# Nanobody substitutions against a Hymenobacter type II haloacid dehalogenase

This site posed a problem of mixed charge. Across helices, strands and loops, the dehalogenase presented basic and acidic side chains among aliphatic and aromatic ones, so a charge that suited one patch could be repelled by the next.

Target sequence: MQQPRSTSTSNSKVILFDVNETLLDMSKLKNALIKAFNNKAAFQQWFGLLLQYSLVDTVTNHYHDFRTIGDAALDMTAAMLQERTLKSAEKHKLLALMTELPAHKDVPDGLKMLAKAGYSLVALTNSTRSVLDEQLRYADIIHYFEQGLSVDDQRRYKPQLDVYHTAARQAGAEPASAILVAAHGWDIAGALHAGLAAGFIARKGQTLYPLAPSPTYQGKTLPEVAKQIIDKKAPQRP

Starting nanobody (VHH): QVQLVESGGGLVQVGGSLRLSCVVSGSIRRINLIGWYRQAPGKRREMVADILSNGNPNYAGSVKGRFTISRDNAKKTSYLQMNNVKPEDTGVYYCRLKDDDDYWGQGTQVTVSS

This is the structural model for those sequences.
């Protein structure tokens, strides 16, 4: 028997999860981009442009969805790396890998810990809703999530603060009662500035933004962050 | 112990309709995803449809537009409305609930006759 939510007005046990890199191992996509551009910087260049121009679209109020920006960013990556522009079919094949990524090996255990502790788990992604659903089903983790939320419904990207406010409320919590778990420093910063608590998972190659507030919880794996959330205890610092 | 009980199976003519029900009972923390699978004789069990607690459904291509999955969270029940059934819809239909463990019902037979 599932336990009911804590109150009729607000749920104090809501966790919003970033998906790309946070839950999903991006290695397959990274390797495909390195091969396509013959350049080890290709993934970081492409993903950096994707994130940058999602912010450009947000601040200029000229929204495009994440896949559309990702497609354009492949052309920009080719130009900036002085490589040939990829054909449309090649770009389509590369972008299709976004829905064929496995979960990081630690993720199922961490999600299970939080679910068993009574947390409502909600995905919050820059990707479209259809991409999110495909990703969570492919990774075999969709059953842990009560909801999947996409910024596409708001037509504004993280880390704009309203994104987090809307997502927390759609998940049944006030922002001050919700926790954002992510592997990206910009997402942690956005959530903290929006008044959420934040849990940082220090995935390889990811770092915090030092000018933002410190995350409430942090660790190298989702189970480590999950334990701190359940115990309501910040990590011990070196 | 968690139990899933399907009902509503039976004989139905090609082009007809049938509604399956799955009631979940026992101690389970959350029913985030509940689904329907089917198995034809000599074939592997295949996904037919599933539905999240928020009502968001997903369908196999072979049933999209003909079948509708729904759920009643208060009754812990999932429904599969099968419309315009075809001979290839014949099989044993299983309700599935997955969290850490995989829970399956006993199955209910659906037979589509010409």

All structures and outcomes here were model predictions, and none was checked by experiment. Numbering ran sequentially along each chain, without an antibody scheme. Each step modified the reference, meaning the best design so far, and was compared with it.

## 1. S27T and D100S

Given S27T and D100S, predicted binding stayed about level, and the reference was retained. Binder position 27 made no lasting contact either way. In CDR3, Ser100 traded the aspartate's salt bridge with target Lys112 for a backbone hydrogen bond and packing against Lys112 and Lys116, which may have compensated.

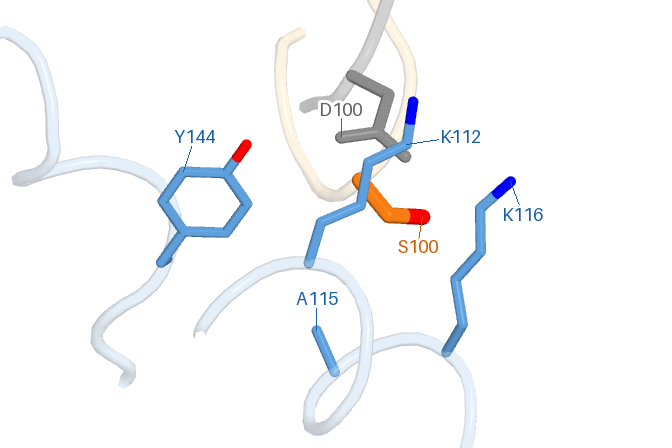
D100S near target Lys112 and Lys116, with the old side chain gray, the new one orange and target residues blue. The close-ups each come from a single predicted structure, whose polar contacts are dashed; the discussion ignores those that don't recur across predictions.

## 2. R29S and N58R

Per the model, binding after R29S and N58R moved downward. Binder Arg29 had rested against target Lys116, and Asn58 against target Arg137, but the variant could not be placed reliably. Bringing an arginine up to Arg137 may have caused repulsion.

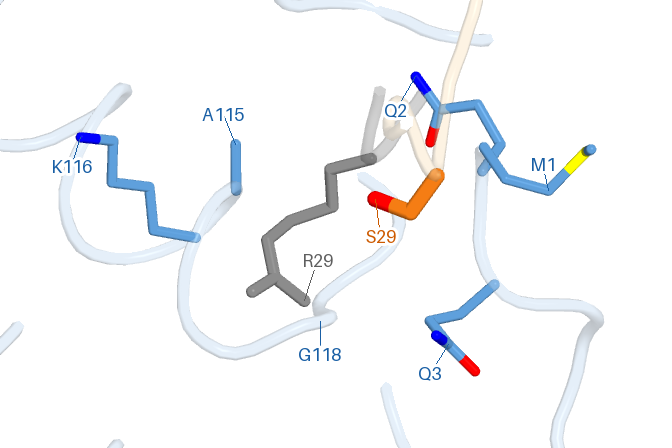
R29S overlaid on the earlier pose, near target Ala115 and Lys116.

## 3. R30H and K98E

R30H with K98E lowered predicted binding and left the pose uncertain. Binder Arg30 had formed a salt bridge with target Glu146, and Lys98 another with target Asp140. Mostly neutral histidine and acidic glutamate were plausibly poor partners for those carboxylates.

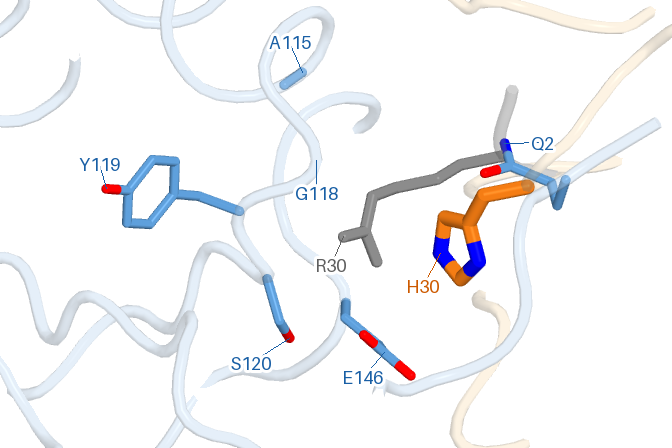
R30H overlaid on the earlier pose, near target Tyr119, Ser120 and Glu146.

## 4. R29L and I31R

The R29L, I31R variant was predicted to be a greatly improved binder and became the reference. In CDR1, Leu29 gave up the contact with target Lys116. Whereas Ile31 had held no stable contact, Arg31 packed against target Ala115, hydrogen-bonded to the Tyr119 backbone and formed a salt bridge with Glu146.

The pose shifted. Binder Arg30 lost its hold on target Gly118, Tyr119 and Ser120, Leu52 met target His143, and Arg96 paired with target Asp140, which binder Asp102 also approached. Arginine's reach and multiple hydrogen-bond donors likely helped, although neither substitution was tested alone.

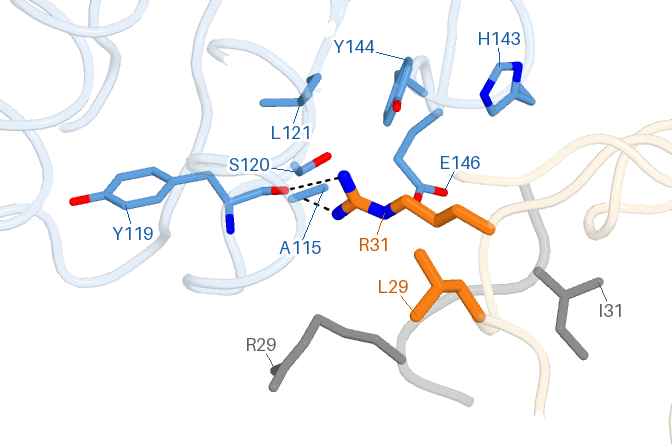
I31R, made with R29L, near target Ala115, Tyr119 and Glu146.

## 5. R31K and N54G

In the model, the R31K, N54G variant performed worse than the reference. Lys31 kept the salt bridge with target Glu146 but lost Ala115 and the Tyr119 backbone, suggesting that charge alone could not replace arginine. Gly54 shed only a marginal contact with Glu146, and binder Asp100 lost its salt bridge with target Lys112.

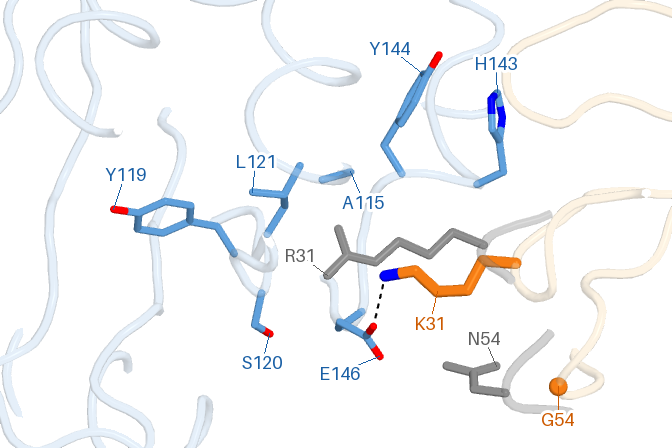
R31K and N54G near target Ala115, Tyr119 and Glu146.

## 6. R31L and N58Q

With R31L and N58Q, predicted binding dropped sharply. Leu31 merely lay against target Glu146, unable to supply arginine's salt bridge or side-chain hydrogen bond. Gln58 still packed on target Arg137, so position 31 seemed the likelier cause.

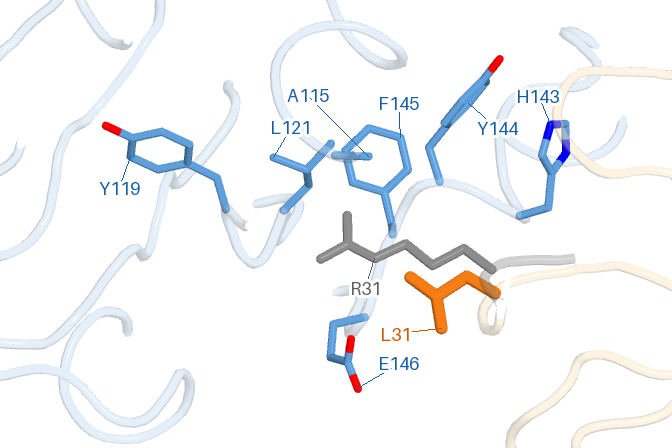
R31L near target Ala115, Tyr119 and Glu146.

## 7. L52I and R96K

Modelled binding declined after L52I and R96K. In CDR2, leucine had touched target Ile142 and His143, whereas isoleucine, branched nearer the backbone, kept only Ile142. The shorter Lys96 did not maintain the salt bridge with target Asp140. A new hydrogen bond from binder Asn56 to target Asp133 apparently failed to compensate.

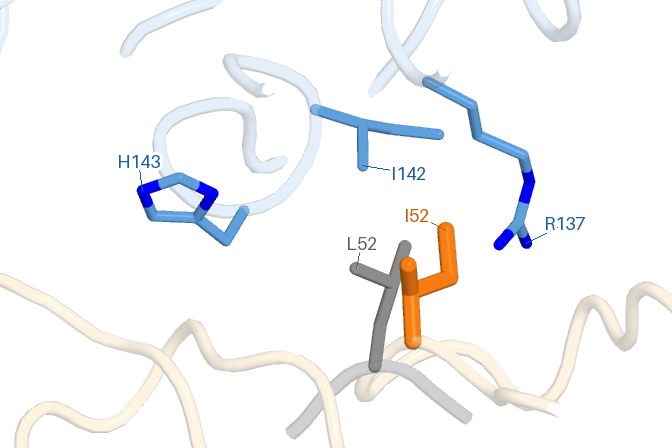
L52I near target Ile142 and His143.

## 8. R96F and D100L

For R96F with D100L, the predicted direction was downward. Phe96 lost the pairing with target Asp140. Leu100 lay against target Lys112 and Lys116, without the aspartate's salt bridge to Lys112 or hydrogen bond to Tyr144. Nonpolar side chains seemed ill suited to these charged surroundings.

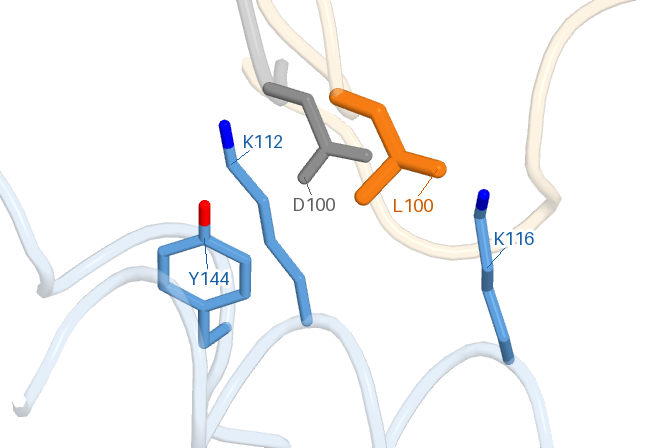
D100L near target Lys112, Lys116 and Tyr144.

## 9. L33I and L52R

The L33I, L52R variant was modelled as a severely impaired binder, with no dependable pose. Binder Leu33 had grazed target Ile142 and His143, while Leu52 had packed against both. Reshaping one and charging the other may have spoiled that shared patch.

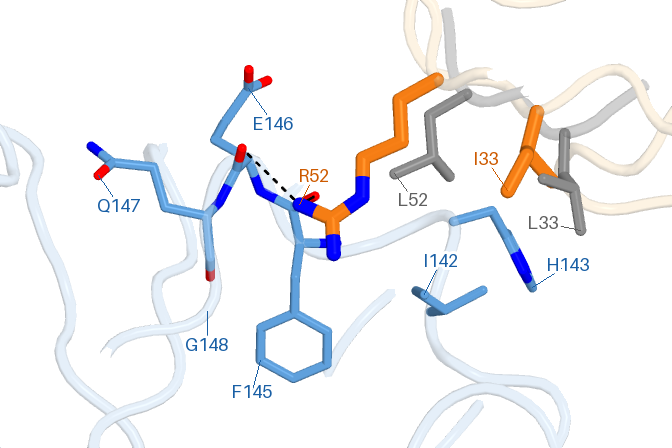
L52R and L33I near target Ile142 and His143.

## 10. L29F and D102E

The L29F, D102E variant outperformed the reference in the model and replaced it. Unlike leucine, Phe29 packed against target Ala115 and Lys116. Glu102, like the aspartate before it, sat near the similarly charged target Asp140. Binder Lys98 and Asp100 lost their salt bridges with Asp140 and Lys112 respectively, though Asp100 now paired with Lys116. These mixed changes did not clearly explain the gain.

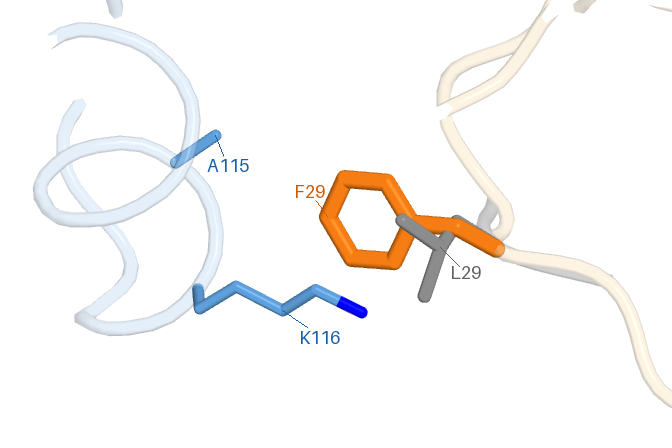
L29F near target Ala115 and Lys116.

## 11. N58Y and K98T

Given N58Y and K98T, predicted binding fell steeply and the pose became unreliable. Binder Asn58 had lain against target Arg137, and Lys98 against target Asp140 and His143. Tyrosine may have been too bulky, or threonine too short.

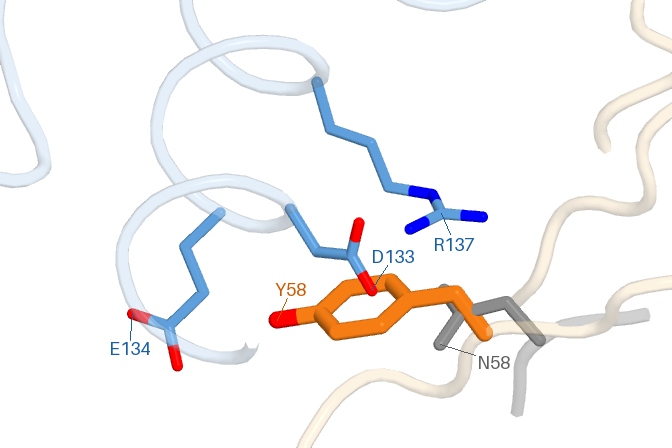
N58Y near target Asp133, Glu134 and Arg137.

## 12. F29Y and L52N

Per the model, F29Y and L52N sent binding far below the reference, without a credible pose. Tyr29 added a hydroxyl to the ring that had met target Ala115 and Lys116. Polar Asn52 replaced the leucine covering target Ile142 and His143, possibly removing useful hydrophobic contact.

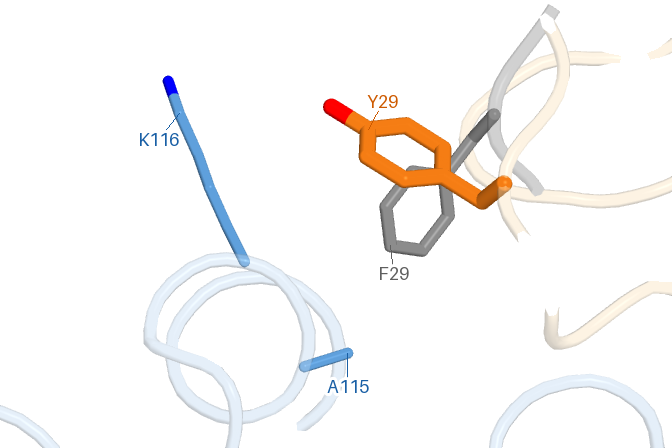
F29Y near target Ala115 and Lys116.

## 13. R96N and D100N

R96N with D100N produced a large predicted loss. Asn96 lacked the salt bridge to target Asp140. Asn100 hydrogen-bonded through backbone to target Lys112 but gave up the Lys116 salt bridge and Tyr144 hydrogen bond. Binder Arg31 also left target Ala115 and Tyr119. Since neutral serine had been tolerated at 100 in step 1, albeit in an earlier pose, losing Arg96 perhaps mattered more.

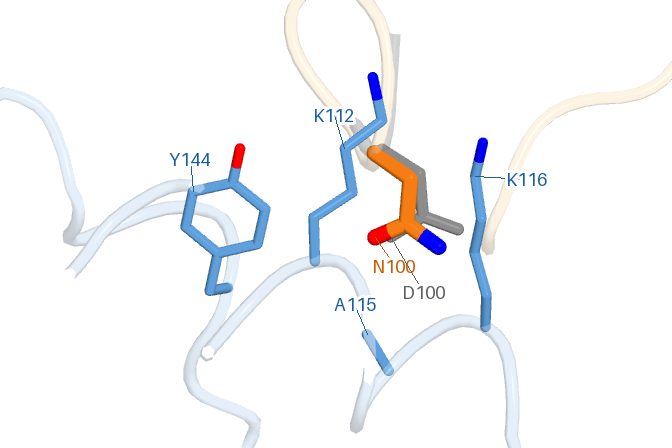
D100N near target Lys112, Lys116 and Tyr144, with the old binder overlaid on the new pose.

## 14. L33V and D99E

The L33V, D99E variant was predicted to be a much poorer binder and could not be positioned with confidence. Binder Leu33 had only brushed target Ile142 and His143, and Asp99 had made a backbone hydrogen bond with His143. Those contacts offered little explanation for so large an effect from conservative substitutions.

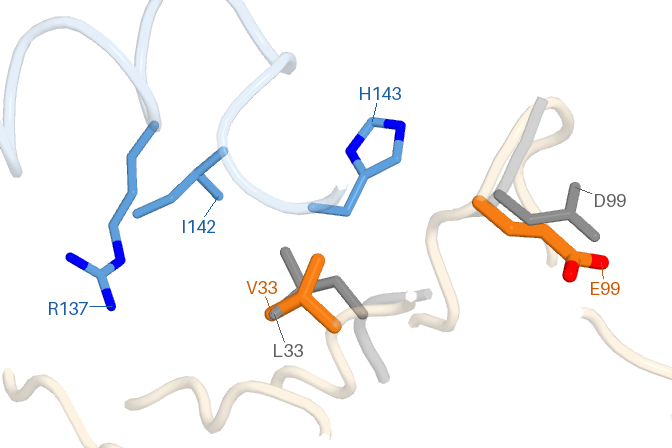
D99E and L33V near target Arg137, Ile142 and His143.

## 15. D50I and L52F

In the model, the D50I, L52F variant fared far worse than the reference, and its pose was uncertain. Isoleucine removed the carboxylate that had paired with target Arg137, while phenylalanine may have crowded target Ile142 and His143.

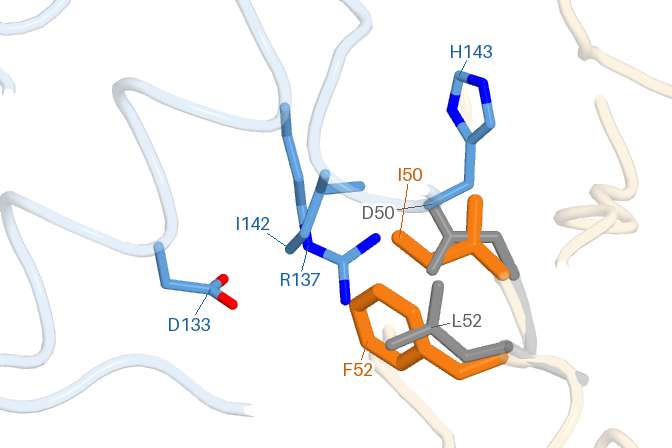
L52F and D50I overlaid on the earlier pose, near target Arg137, Ile142 and His143.

## 16. L52R and N58H

With L52R and N58H, predicted binding dropped. Arg52 kept target Ile142 and hydrogen-bonded to the Phe145 backbone but lost His143, while His58 preserved the packing on target Arg137. Arginine could thus be accommodated here, yet apparently fitted less well than leucine.

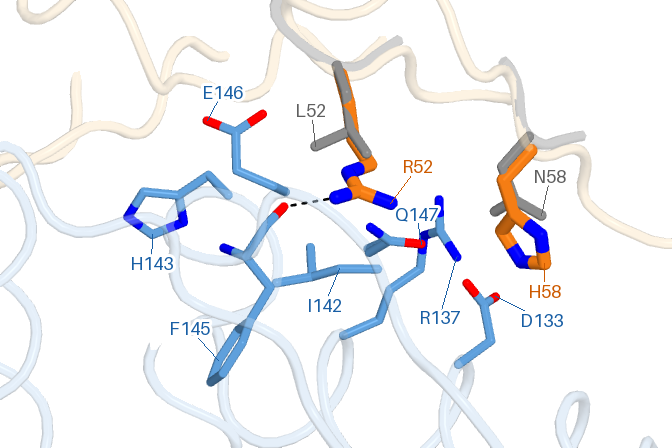
L52R and N58H near target Arg137, Ile142, His143 and Phe145.

## 17. F29S and P57T

Modelled binding moved upward after F29S and P57T, and this variant became the reference. Ser29 relinquished target Ala115 and Lys116, and Thr57 just reached target Arg137, where proline had made no stable contact. Binder Arg30 gained a salt bridge with target Glu146 and Arg31 packed against target Tyr144, while Asp100 lost its pairing with Lys116. The benefit may have been indirect, through loop adjustment. Serine's success here also pointed toward N58R as the problem in step 2.

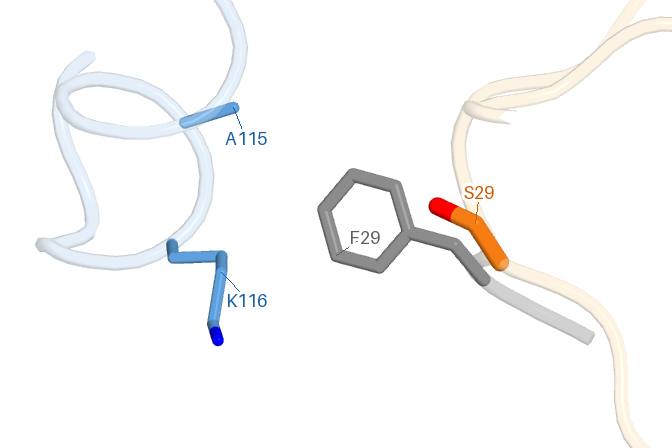
F29S near target Ala115 and Lys116.

## What the predictions favored

The best design came from step 17 and carried R29S, I31R, P57T and D102E. It had a confidently modelled interface and was predicted to bind far better than the start.

Final sequence: QVQLVESGGGLVQVGGSLRLSCVVSGSISRRNLIGWYRQAPGKRREMVADILSNGNTNYAGSVKGRFTISRDNAKKTSYLQMNNVKPEDTGVYYCRLKDDDEYWGQGTQVTVSS

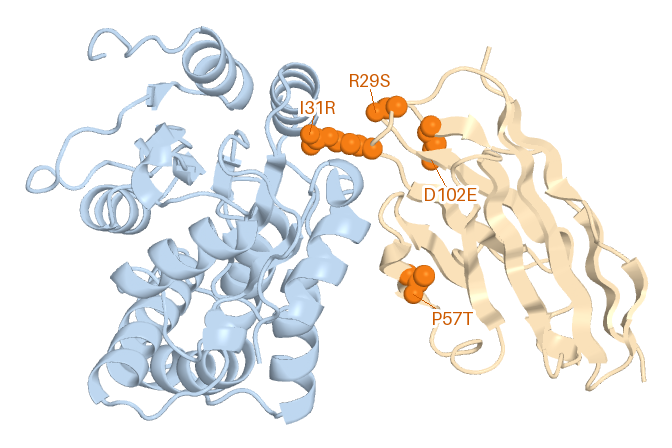
The final complex, with the target pale blue, the binder pale orange and side chains differing from the start as orange spheres.

Because substitutions came in pairs, preferences at single positions remained inferences. The predictions favored arginine at binder position 31, joining target Ala115, Glu146 and the Tyr119 and Tyr144 backbones, with Arg30 also meeting Glu146. They favored Arg96 opposite target Asp140, Asp50 opposite target Arg137, and leucine at 52 over target Ile142 and His143. Around this core, they favored retaining binder Leu33, Asn58, Lys98 and Asp99. Asp100 suited target Lys112 and Tyr144, although serine was tolerated early on, and position 29 needed no target contact.

The changes to avoid were those accompanying predicted losses: lysine or nonpolar replacements for Arg31 and Arg96, removal of charges facing the target's carboxylates or Arg137, larger side chains at 58, and altered shape or polarity at 52.